Q: The target is a bacterial mRNA interferase with this sequence: MKSKTGIVTPLLRGDVYLVNLDPIVGKEIGKARPAVIIQNDIGNKFSPVTIIAPISSIKEITKPLPIMIHLQKGEGGLKEESFVDCGQIRTIDKEQRLITKFGSLDREKMFDVDKAIKISLALR

The starting binder is a nanobody: EVQLVESGGGLVQPGRSLTLSCAASGFTIIDLLMGWYRQAPGKQRELVAAYLNDRISYADSVKGRFTISRDNAKNSIYLQMNSLRPEDTALYYCAAKDFREMADYWGQGTQVTVSS

Folding the sequences together gives this model.
């Protein structure tokens, strides 16, 4: 992934990015939201796509589900409490939809995300 | 205290131009989604134009006629509206979205009326 300064930053599982989820690329920036990269790093390096789980503000959640993983303020570069929604995972084009990196989740949080993905997809 | 204050609205004839301004105070607009929205009577609010970093987006109905811009030194955004049509009549709102704070900010709006 190329930054505005021309410095290439690798895309890694657990990174938190602002992503464009508009059905038509570039039409509505207002449909952007933070998301966690959940694709493996071989795919992140070599594939034109990646896989994300979107992040929602705690203000938008009336009842958290088991497939939603709580993020404290400061986690992933976010300044507000939020939830990773592993029930809304999605494949996106890397170059067209990744906007900017906010941070990364630590290993413990990603283990929680992994468990939520297993529940969401009925995996052992 | 966070504020967005719009100005530049008014009554104008079809085919003419207006420039809307939005001054932000209490926060910097750098790295935020900044945009113009409008709401015509009896209609839902719709995005007109927005920018985030290097990306600019326009509603299909205004492409080629409206231009969004920003001035970081004045902490302000602008909407140049050319070739105005009666369908552009609406209350125009400035908005900011901070994806890290997960907070939305709205101005009170400025009225644009296009009629002969």

Where do they meet?

A: The site spans target strands carrying Leu18, Ala32, Pro34, Ile55 to Ser57, Ser82 and Ile99 to Phe102, with loops that include Ile29, Gly30, Gly77 to Glu81, Gln96 and Leu98. Numbering runs sequentially along each chain, without an antibody scheme. All structures and effects here are a model's predictions, plausible but untested by experiment.

Q: In the binder's CDR3, Arg100 lies against target Lys79 and Phe102, and its backbone hydrogen-bonds to those of Lys79 and Glu80. What does Arg100 to Gly do?

A: It is predicted to weaken binding, so the start remains the incumbent, the best design so far. No reliable pose emerges, but losing the side chain may cost packing and loosen the loop.

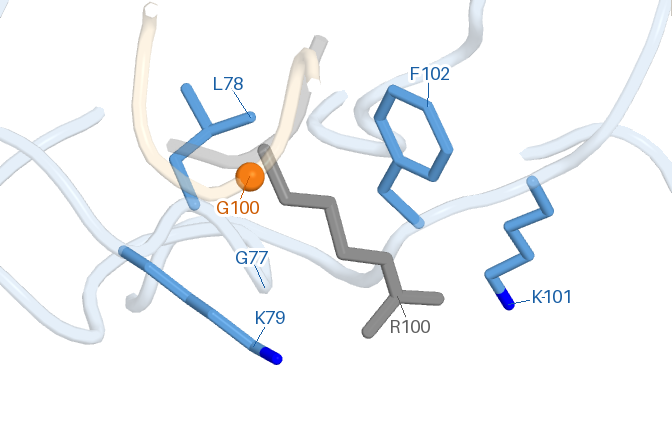
Arg100 to Gly is overlaid on the earlier pose, with the old residue gray, the new one orange and target residues, including Lys79 and Phe102, blue. Only one of the repeated predictions is pictured each time, with dashes for its possible hydrogen bonds; only those that persist from model to model count as bonds in the text.

Q: Its neighbor Glu101 rests on target Lys79. How about Glu101 to Arg?

A: Predicted affinity increases, and this becomes the incumbent. Arg101 still touches Lys79, while binder Met102 gains target Ser56 and loses Leu78. Bringing two positive charges together should be unfavorable, so the contacts don't readily explain the gain.

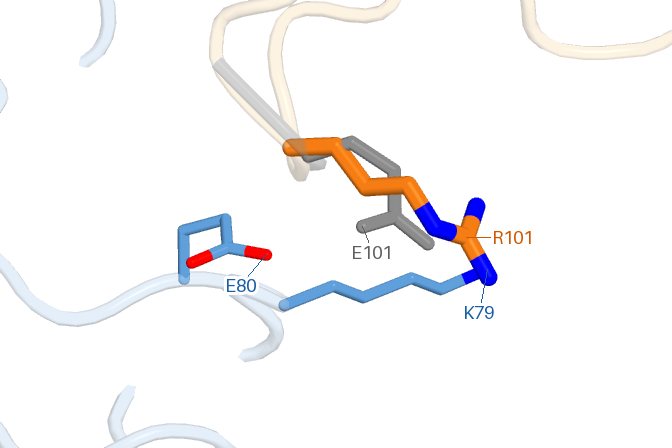
Glu101 to Arg is shown beside target Lys79 and Glu80.

Q: Asp54 in CDR2 touches target Lys4. What follows from Asp54 to Gly?

A: Predicted affinity is about the same, and the incumbent stays. Glycine makes no lasting contact, which suggests the one with Lys4 contributes little.

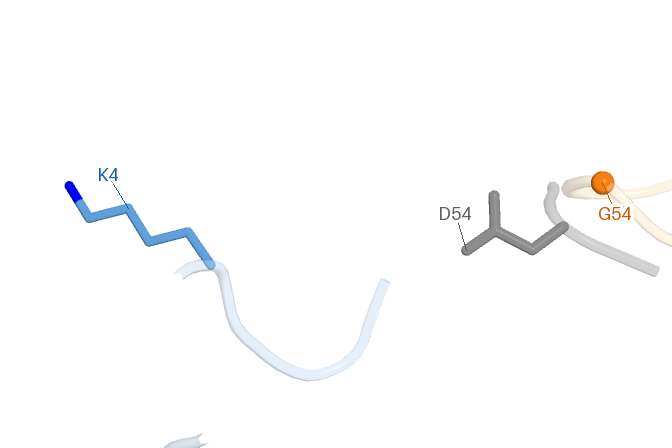
Asp54 to Gly appears with target Lys4.

Q: Lys97 in CDR3 only grazes target Gly30. And Lys97 to Val?

A: Predicted binding hardly changes, so Lys97 is retained. Valine has no consistent partner on the target, and there was probably little to lose.

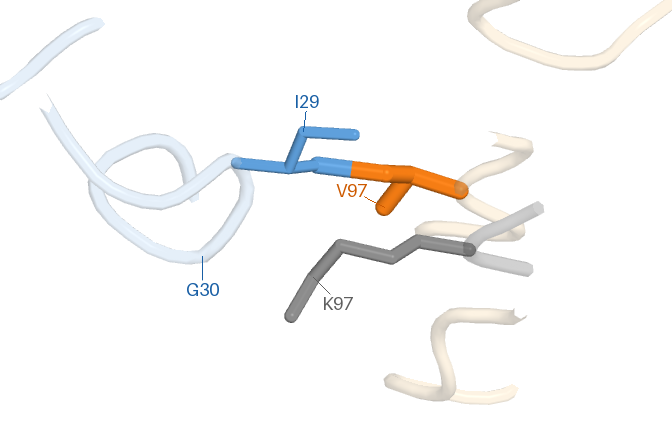
Lys97 to Val is drawn near target Ile29 and Gly30.

Q: The incumbent's Arg100 bonds to the backbones of target Gly77 and Lys79 and leans on Lys79 and Phe102. What about Arg100 to Pro?

A: This step is predicted to diminish binding and is dropped. The pose is uncertain, but proline lacks both a backbone amide hydrogen and arginine's reach, and either could matter.

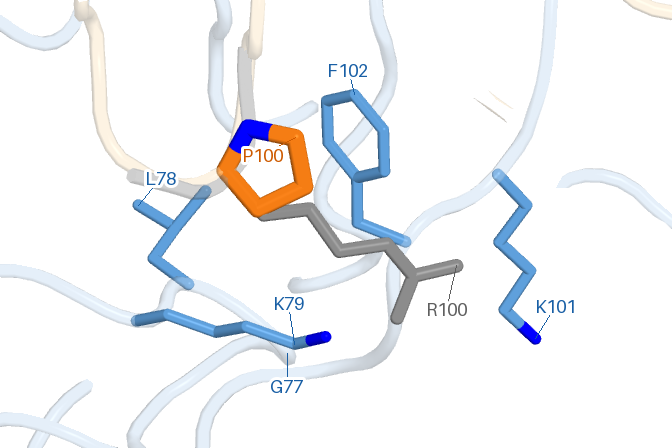
Arg100 to Pro is shown with target Gly77, Lys79 and Phe102.

Q: From those same contacts, what does Arg100 to Lys give?

A: Predicted affinity holds roughly level, and arginine stays. Lysine keeps the backbone bond to target Lys79 and the packing against Lys79 and Phe102, without the bond to Gly77. A long, positively charged side chain seems to suffice.

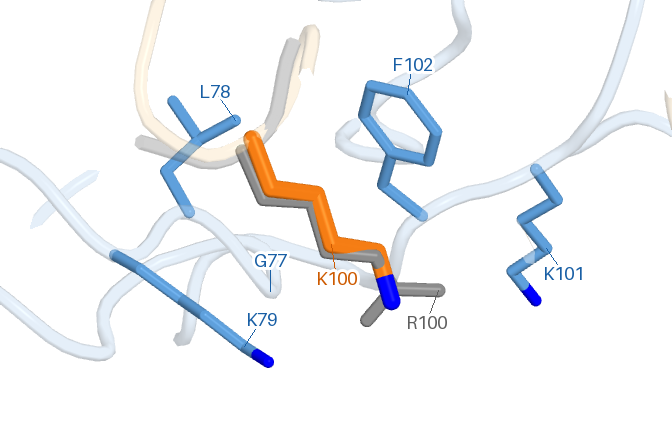
Arg100 to Lys appears among target Gly77, Lys79 and Phe102.

Q: And Arg100 to Ser, at that spot against target Lys79 and Phe102?

A: Predicted affinity is lower, so the incumbent stands. The variant cannot be placed with confidence, but serine is probably too short to supply the packing that arginine and lysine share, and it lacks their charge.

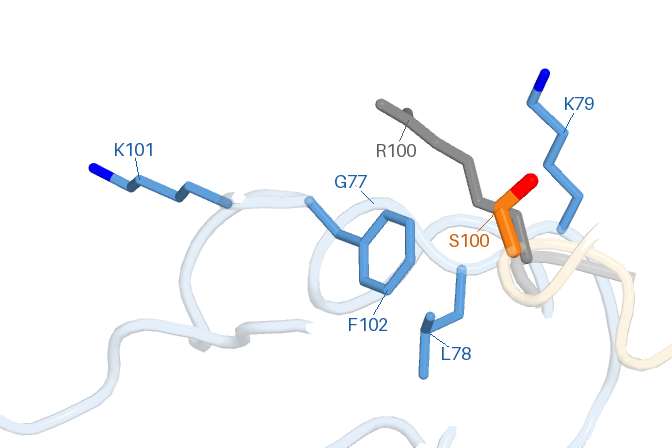
Arg100 to Ser is drawn with target Gly77, Lys79 and Phe102.

Q: Arg55 in CDR2 bonds to the backbone of target Leu98 and touches Ile99. What if Arg55 to Tyr comes with Arg100 to Trp, beside target Lys79 and Phe102?

A: The pair is predicted to weaken binding greatly and is discarded. There is no dependable pose to inspect. Bulky rings may fit poorly where flexible arginines reached backbone oxygens, though this step cannot divide the blame.

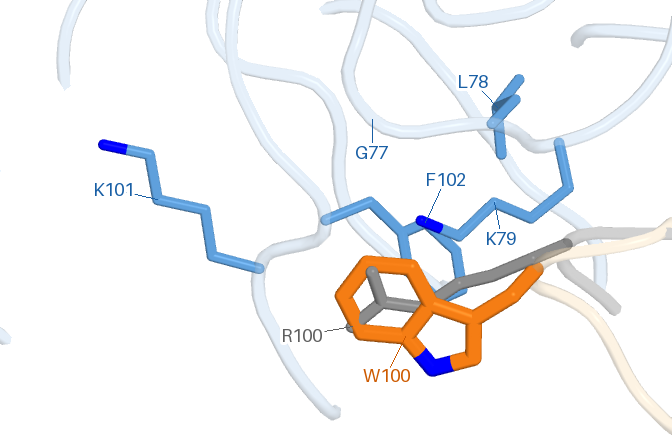
Arg100 to Trp is shown near target Gly77, Lys79 and Phe102.

Q: Leu33 in CDR1 sits on target Ile29, and Asn53 in CDR2 brushes target Thr100. What do Leu33 to Arg and Asn53 to Val do together?

A: Predicted affinity increases sharply, and both enter the incumbent. Arg33 keeps the Ile29 packing and hydrogen-bonds to the backbones of target Ile29 and Gly30. Val53 meets target Ile99, and binder Leu52 settles against target Ile29 and Ala32. Both the polar anchoring and the nonpolar packing could help, but neither edit is tested alone.

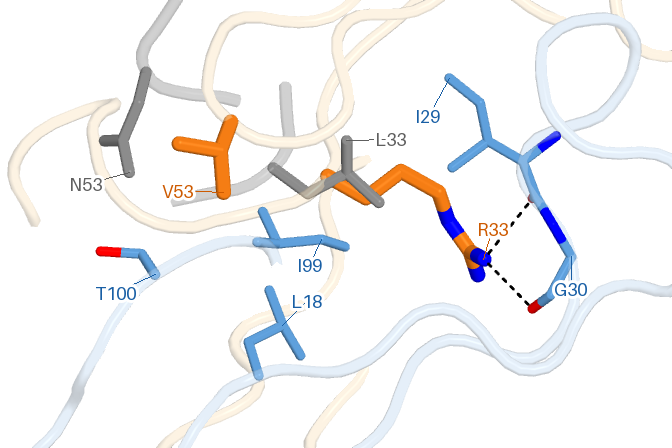
Leu33 to Arg and Asn53 to Val appear with target Ile29, Gly30, Ile99 and Thr100.

Q: Ala50 in CDR2 scarcely reaches target Ile29. How does Ala50 to Tyr fare?

A: It leaves predicted binding much as it was and is not adopted. Tyrosine does lie against Ile29, but more contact there apparently adds little.

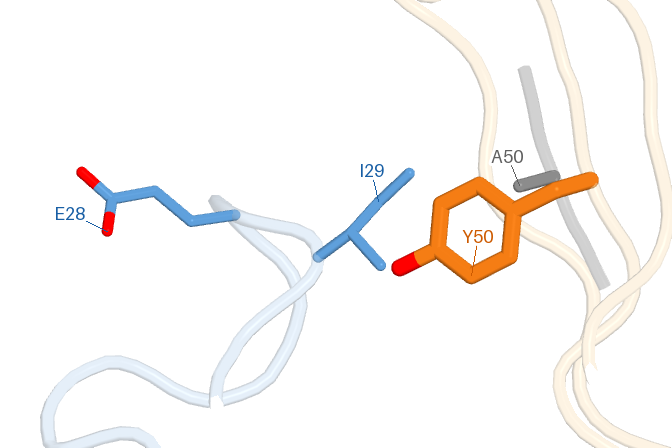
Ala50 to Tyr is drawn beside target Glu28 and Ile29.

Q: Binder Asp31 skims target Thr100 and Phe102, while binder Met102 lies on target Ser56, Ser57 and Ser82. What about Asp31 to Met with Met102 to Ala?

A: Predicted affinity is far lower, and neither is kept. Met31 only skims Thr100, and Ala102 just grazes target Ser57 and Lys59. Binder Arg101 gains a backbone hydrogen bond with Lys59, while binder Arg100 nears the like charge of target Lys79. Lost methionine packing is a plausible cause, though the edit at 31 may contribute.

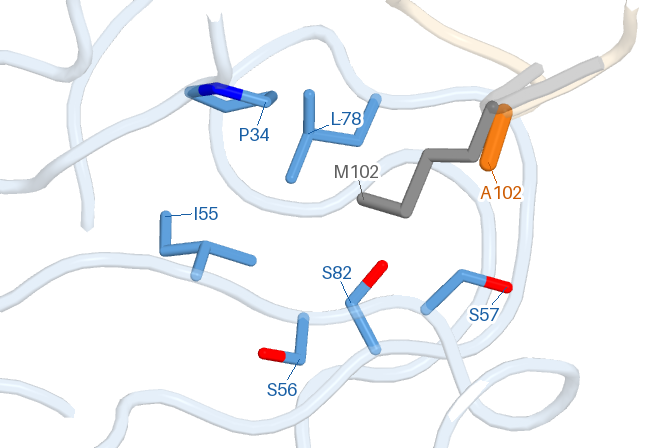
Met102 to Ala is shown with target Ser56, Ser57 and Ser82.

Q: Binder Arg55 now bonds to the backbones of target Gln96 and Leu98, and Phe99 in CDR3 nestles against target Leu18, Ala32 and Phe102. What comes of Arg55 to Leu plus Phe99 to Val?

A: They are predicted to diminish binding severely, so the incumbent stays. No trustworthy pose results. Leucine's side chain cannot hydrogen-bond and valine would cover less of the hydrophobic patch, so either could be responsible.

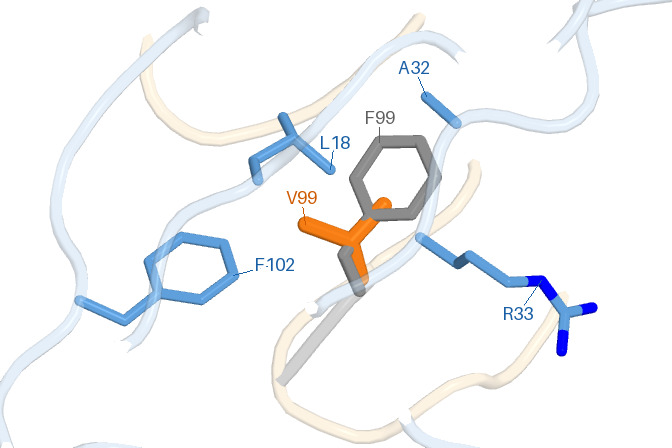
Phe99 to Val appears with target Leu18, Ala32 and Phe102.

Q: What about Arg55 to Tyr alone, starting from those bonds to target Gln96 and Leu98?

A: Predicted affinity decreases, and Arg55 remains. Tyrosine trades the bonds for packing against target Ile29 and Ile99, while binder Leu52 shifts from target Ala32 to Leu18. The new packing seems not to repay the lost hydrogen bonds.

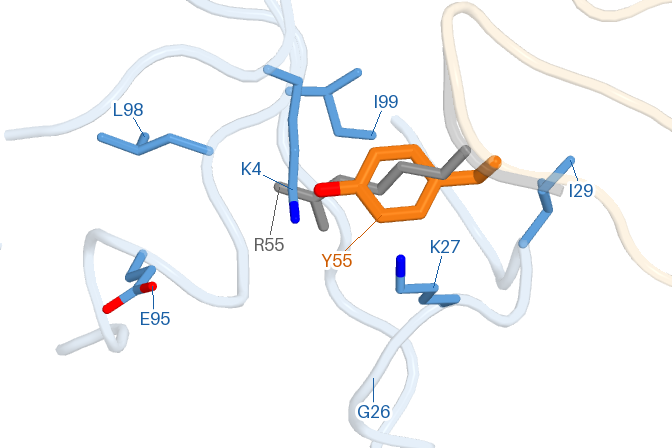
Arg55 to Tyr is drawn among target Ile29, Leu98 and Ile99.

Q: Binder Arg33 rests on target Ile29 and bonds to the backbone there and at Gly30, while binder Ile56 has no stable contact. What do Arg33 to His and Ile56 to Leu do?

A: This step is predicted to weaken binding and is set aside. His33 still touches Ile29 but makes neither bond, and Leu56 has no regular partner. The missing bonds are the likelier cause, although the edits are not separated.

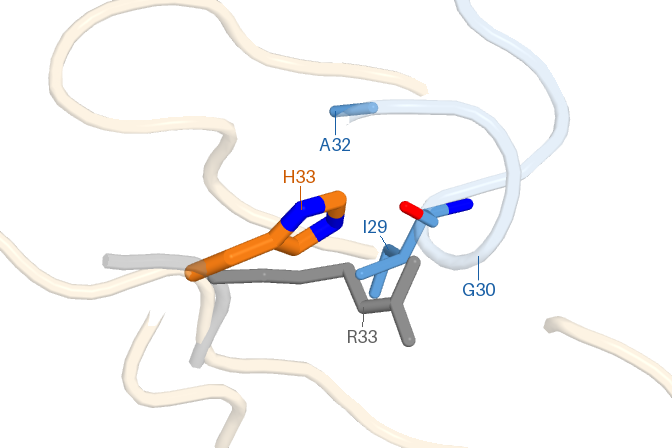
Arg33 to His is shown beside target Ile29, Gly30 and Ala32.

Q: Back at binder Met102, over target Ser56, Ser57 and Ser82, what does Met102 to Phe give?

A: It is predicted to boost binding and joins the incumbent. The ring keeps those serines and also reaches target Pro34 and Ile55, while binder Arg101 picks up target Glu80. A broader hydrophobic side chain probably fills this surface more completely.

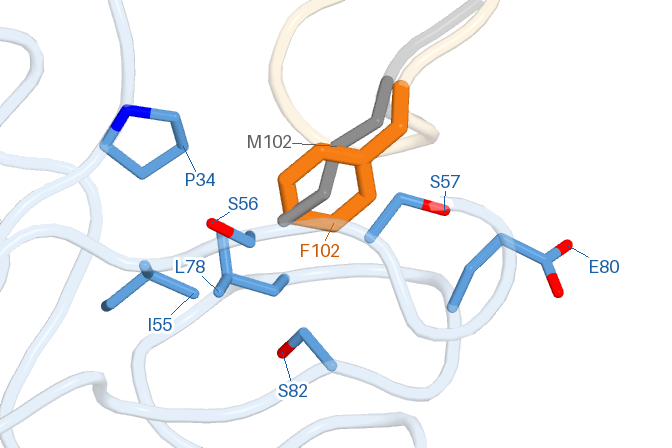
Met102 to Phe appears with target Pro34, Ile55, Ser56, Ser57 and Ser82.

Q: With that ring on target Pro34, Ile55 and the serines, what happens on changing binder Phe102 to Pro?

A: Predicted affinity decreases steeply, so phenylalanine stays. The binder's placement becomes uncertain. Proline likely gives up the ring's packing and may also distort CDR3.

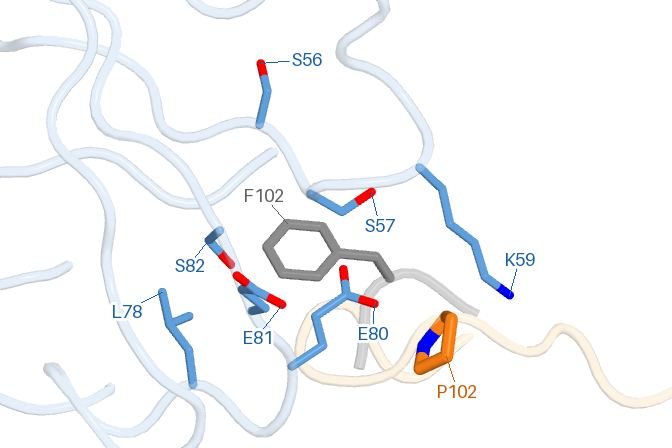
Binder Phe102 to Pro is drawn near target Ser56, Ser57 and Ser82.

Q: Binder Val53 touches target Ile99, and binder Phe99 contacts target Leu18, Ala32 and Phe102. How about Val53 to Gln with Phe99 to Leu?

A: Predicted affinity is much lower, and both are dropped. Gln53 still meets Ile99, while Leu99 keeps Leu18 and Phe102 but loses Ala32. So small a change in contacts only partly explains the result. A polar group against isoleucine, the missing aromatic ring, or both may be costly.

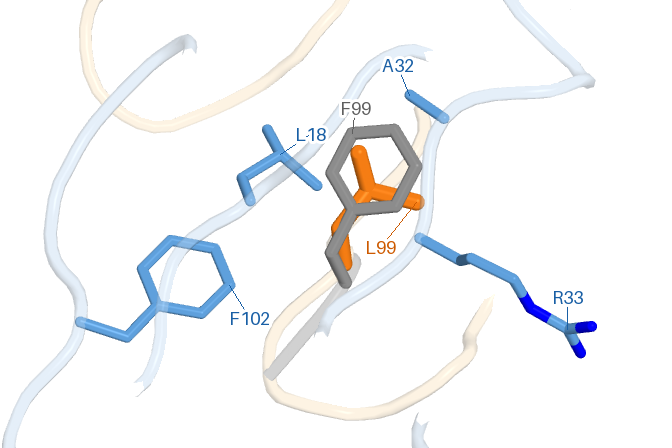
Phe99 to Leu is shown against target Leu18, Ala32 and Phe102.

Q: The binder's own Ser57, in CDR2, lightly touches target Ile29. What does Ser57 to Thr do?

A: Predicted affinity is essentially unchanged, and the incumbent stands. Threonine rests against Ile29 and binder Asp31 against target Thr100, but these contacts appear to count for little.

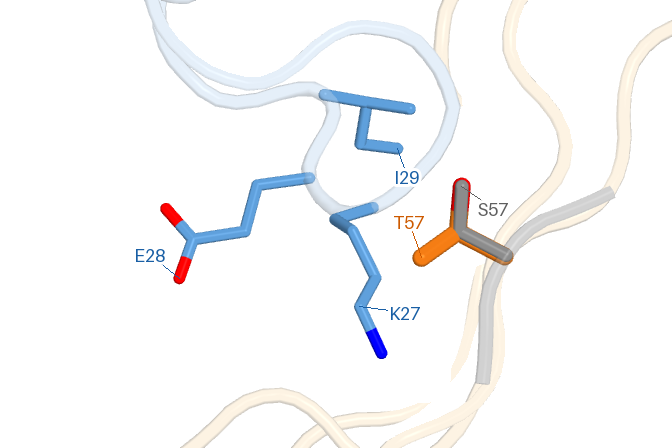
Binder Ser57 to Thr appears beside target Lys27, Glu28 and Ile29.

Q: Which design ranks highest overall?

A: The one carrying Leu33 to Arg, Asn53 to Val, Glu101 to Arg and Met102 to Phe. Its predicted affinity is far higher than the start's, and its interface is modelled with moderate confidence. Its sequence is: EVQLVESGGGLVQPGRSLTLSCAASGFTIIDLRMGWYRQAPGKQRELVAAYLVDRISYADSVKGRFTISRDNAKNSIYLQMNSLRPEDTALYYCAAKDFRRFADYWGQGTQVTVSS

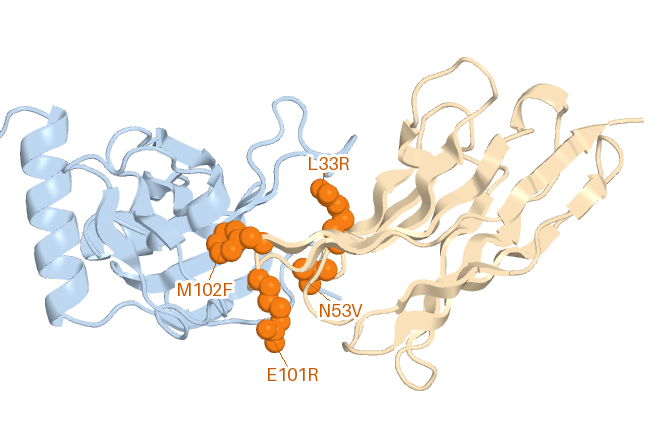
The whole complex shows the target in pale blue and the binder in pale orange, with side chains that differ from the start as orange spheres.

Q: What does this target want from a binder?

A: The predictions favor aromatic rings in CDR3: binder Phe99 on target Leu18, Ala32 and Phe102, and binder Phe102 across target Pro34, Ile55 and the nearby serines. Between them, position 100 suits a long, positive side chain, arginine or lysine, with its backbone paired to target Lys79. At 101, arginine is preferred to glutamate for unclear reasons.

They also favor arginines that reach the target's backbone, from binder 33 to Ile29 and from binder 55 to Gln96 and Leu98, with nonpolar binder Leu52 and Val53 against target Ile99. The evidence for binder positions 33, 53 and 99 comes only from paired edits, and for 52 only from contacts.

The predictions argue against proline at binder 100 or 102, small residues at 100 and probably at 99 and 102, and trading those arginine hydrogen bonds for packing alone. Extra contact with target Ile29 from binder 50 or 57 brings no clear predicted gain.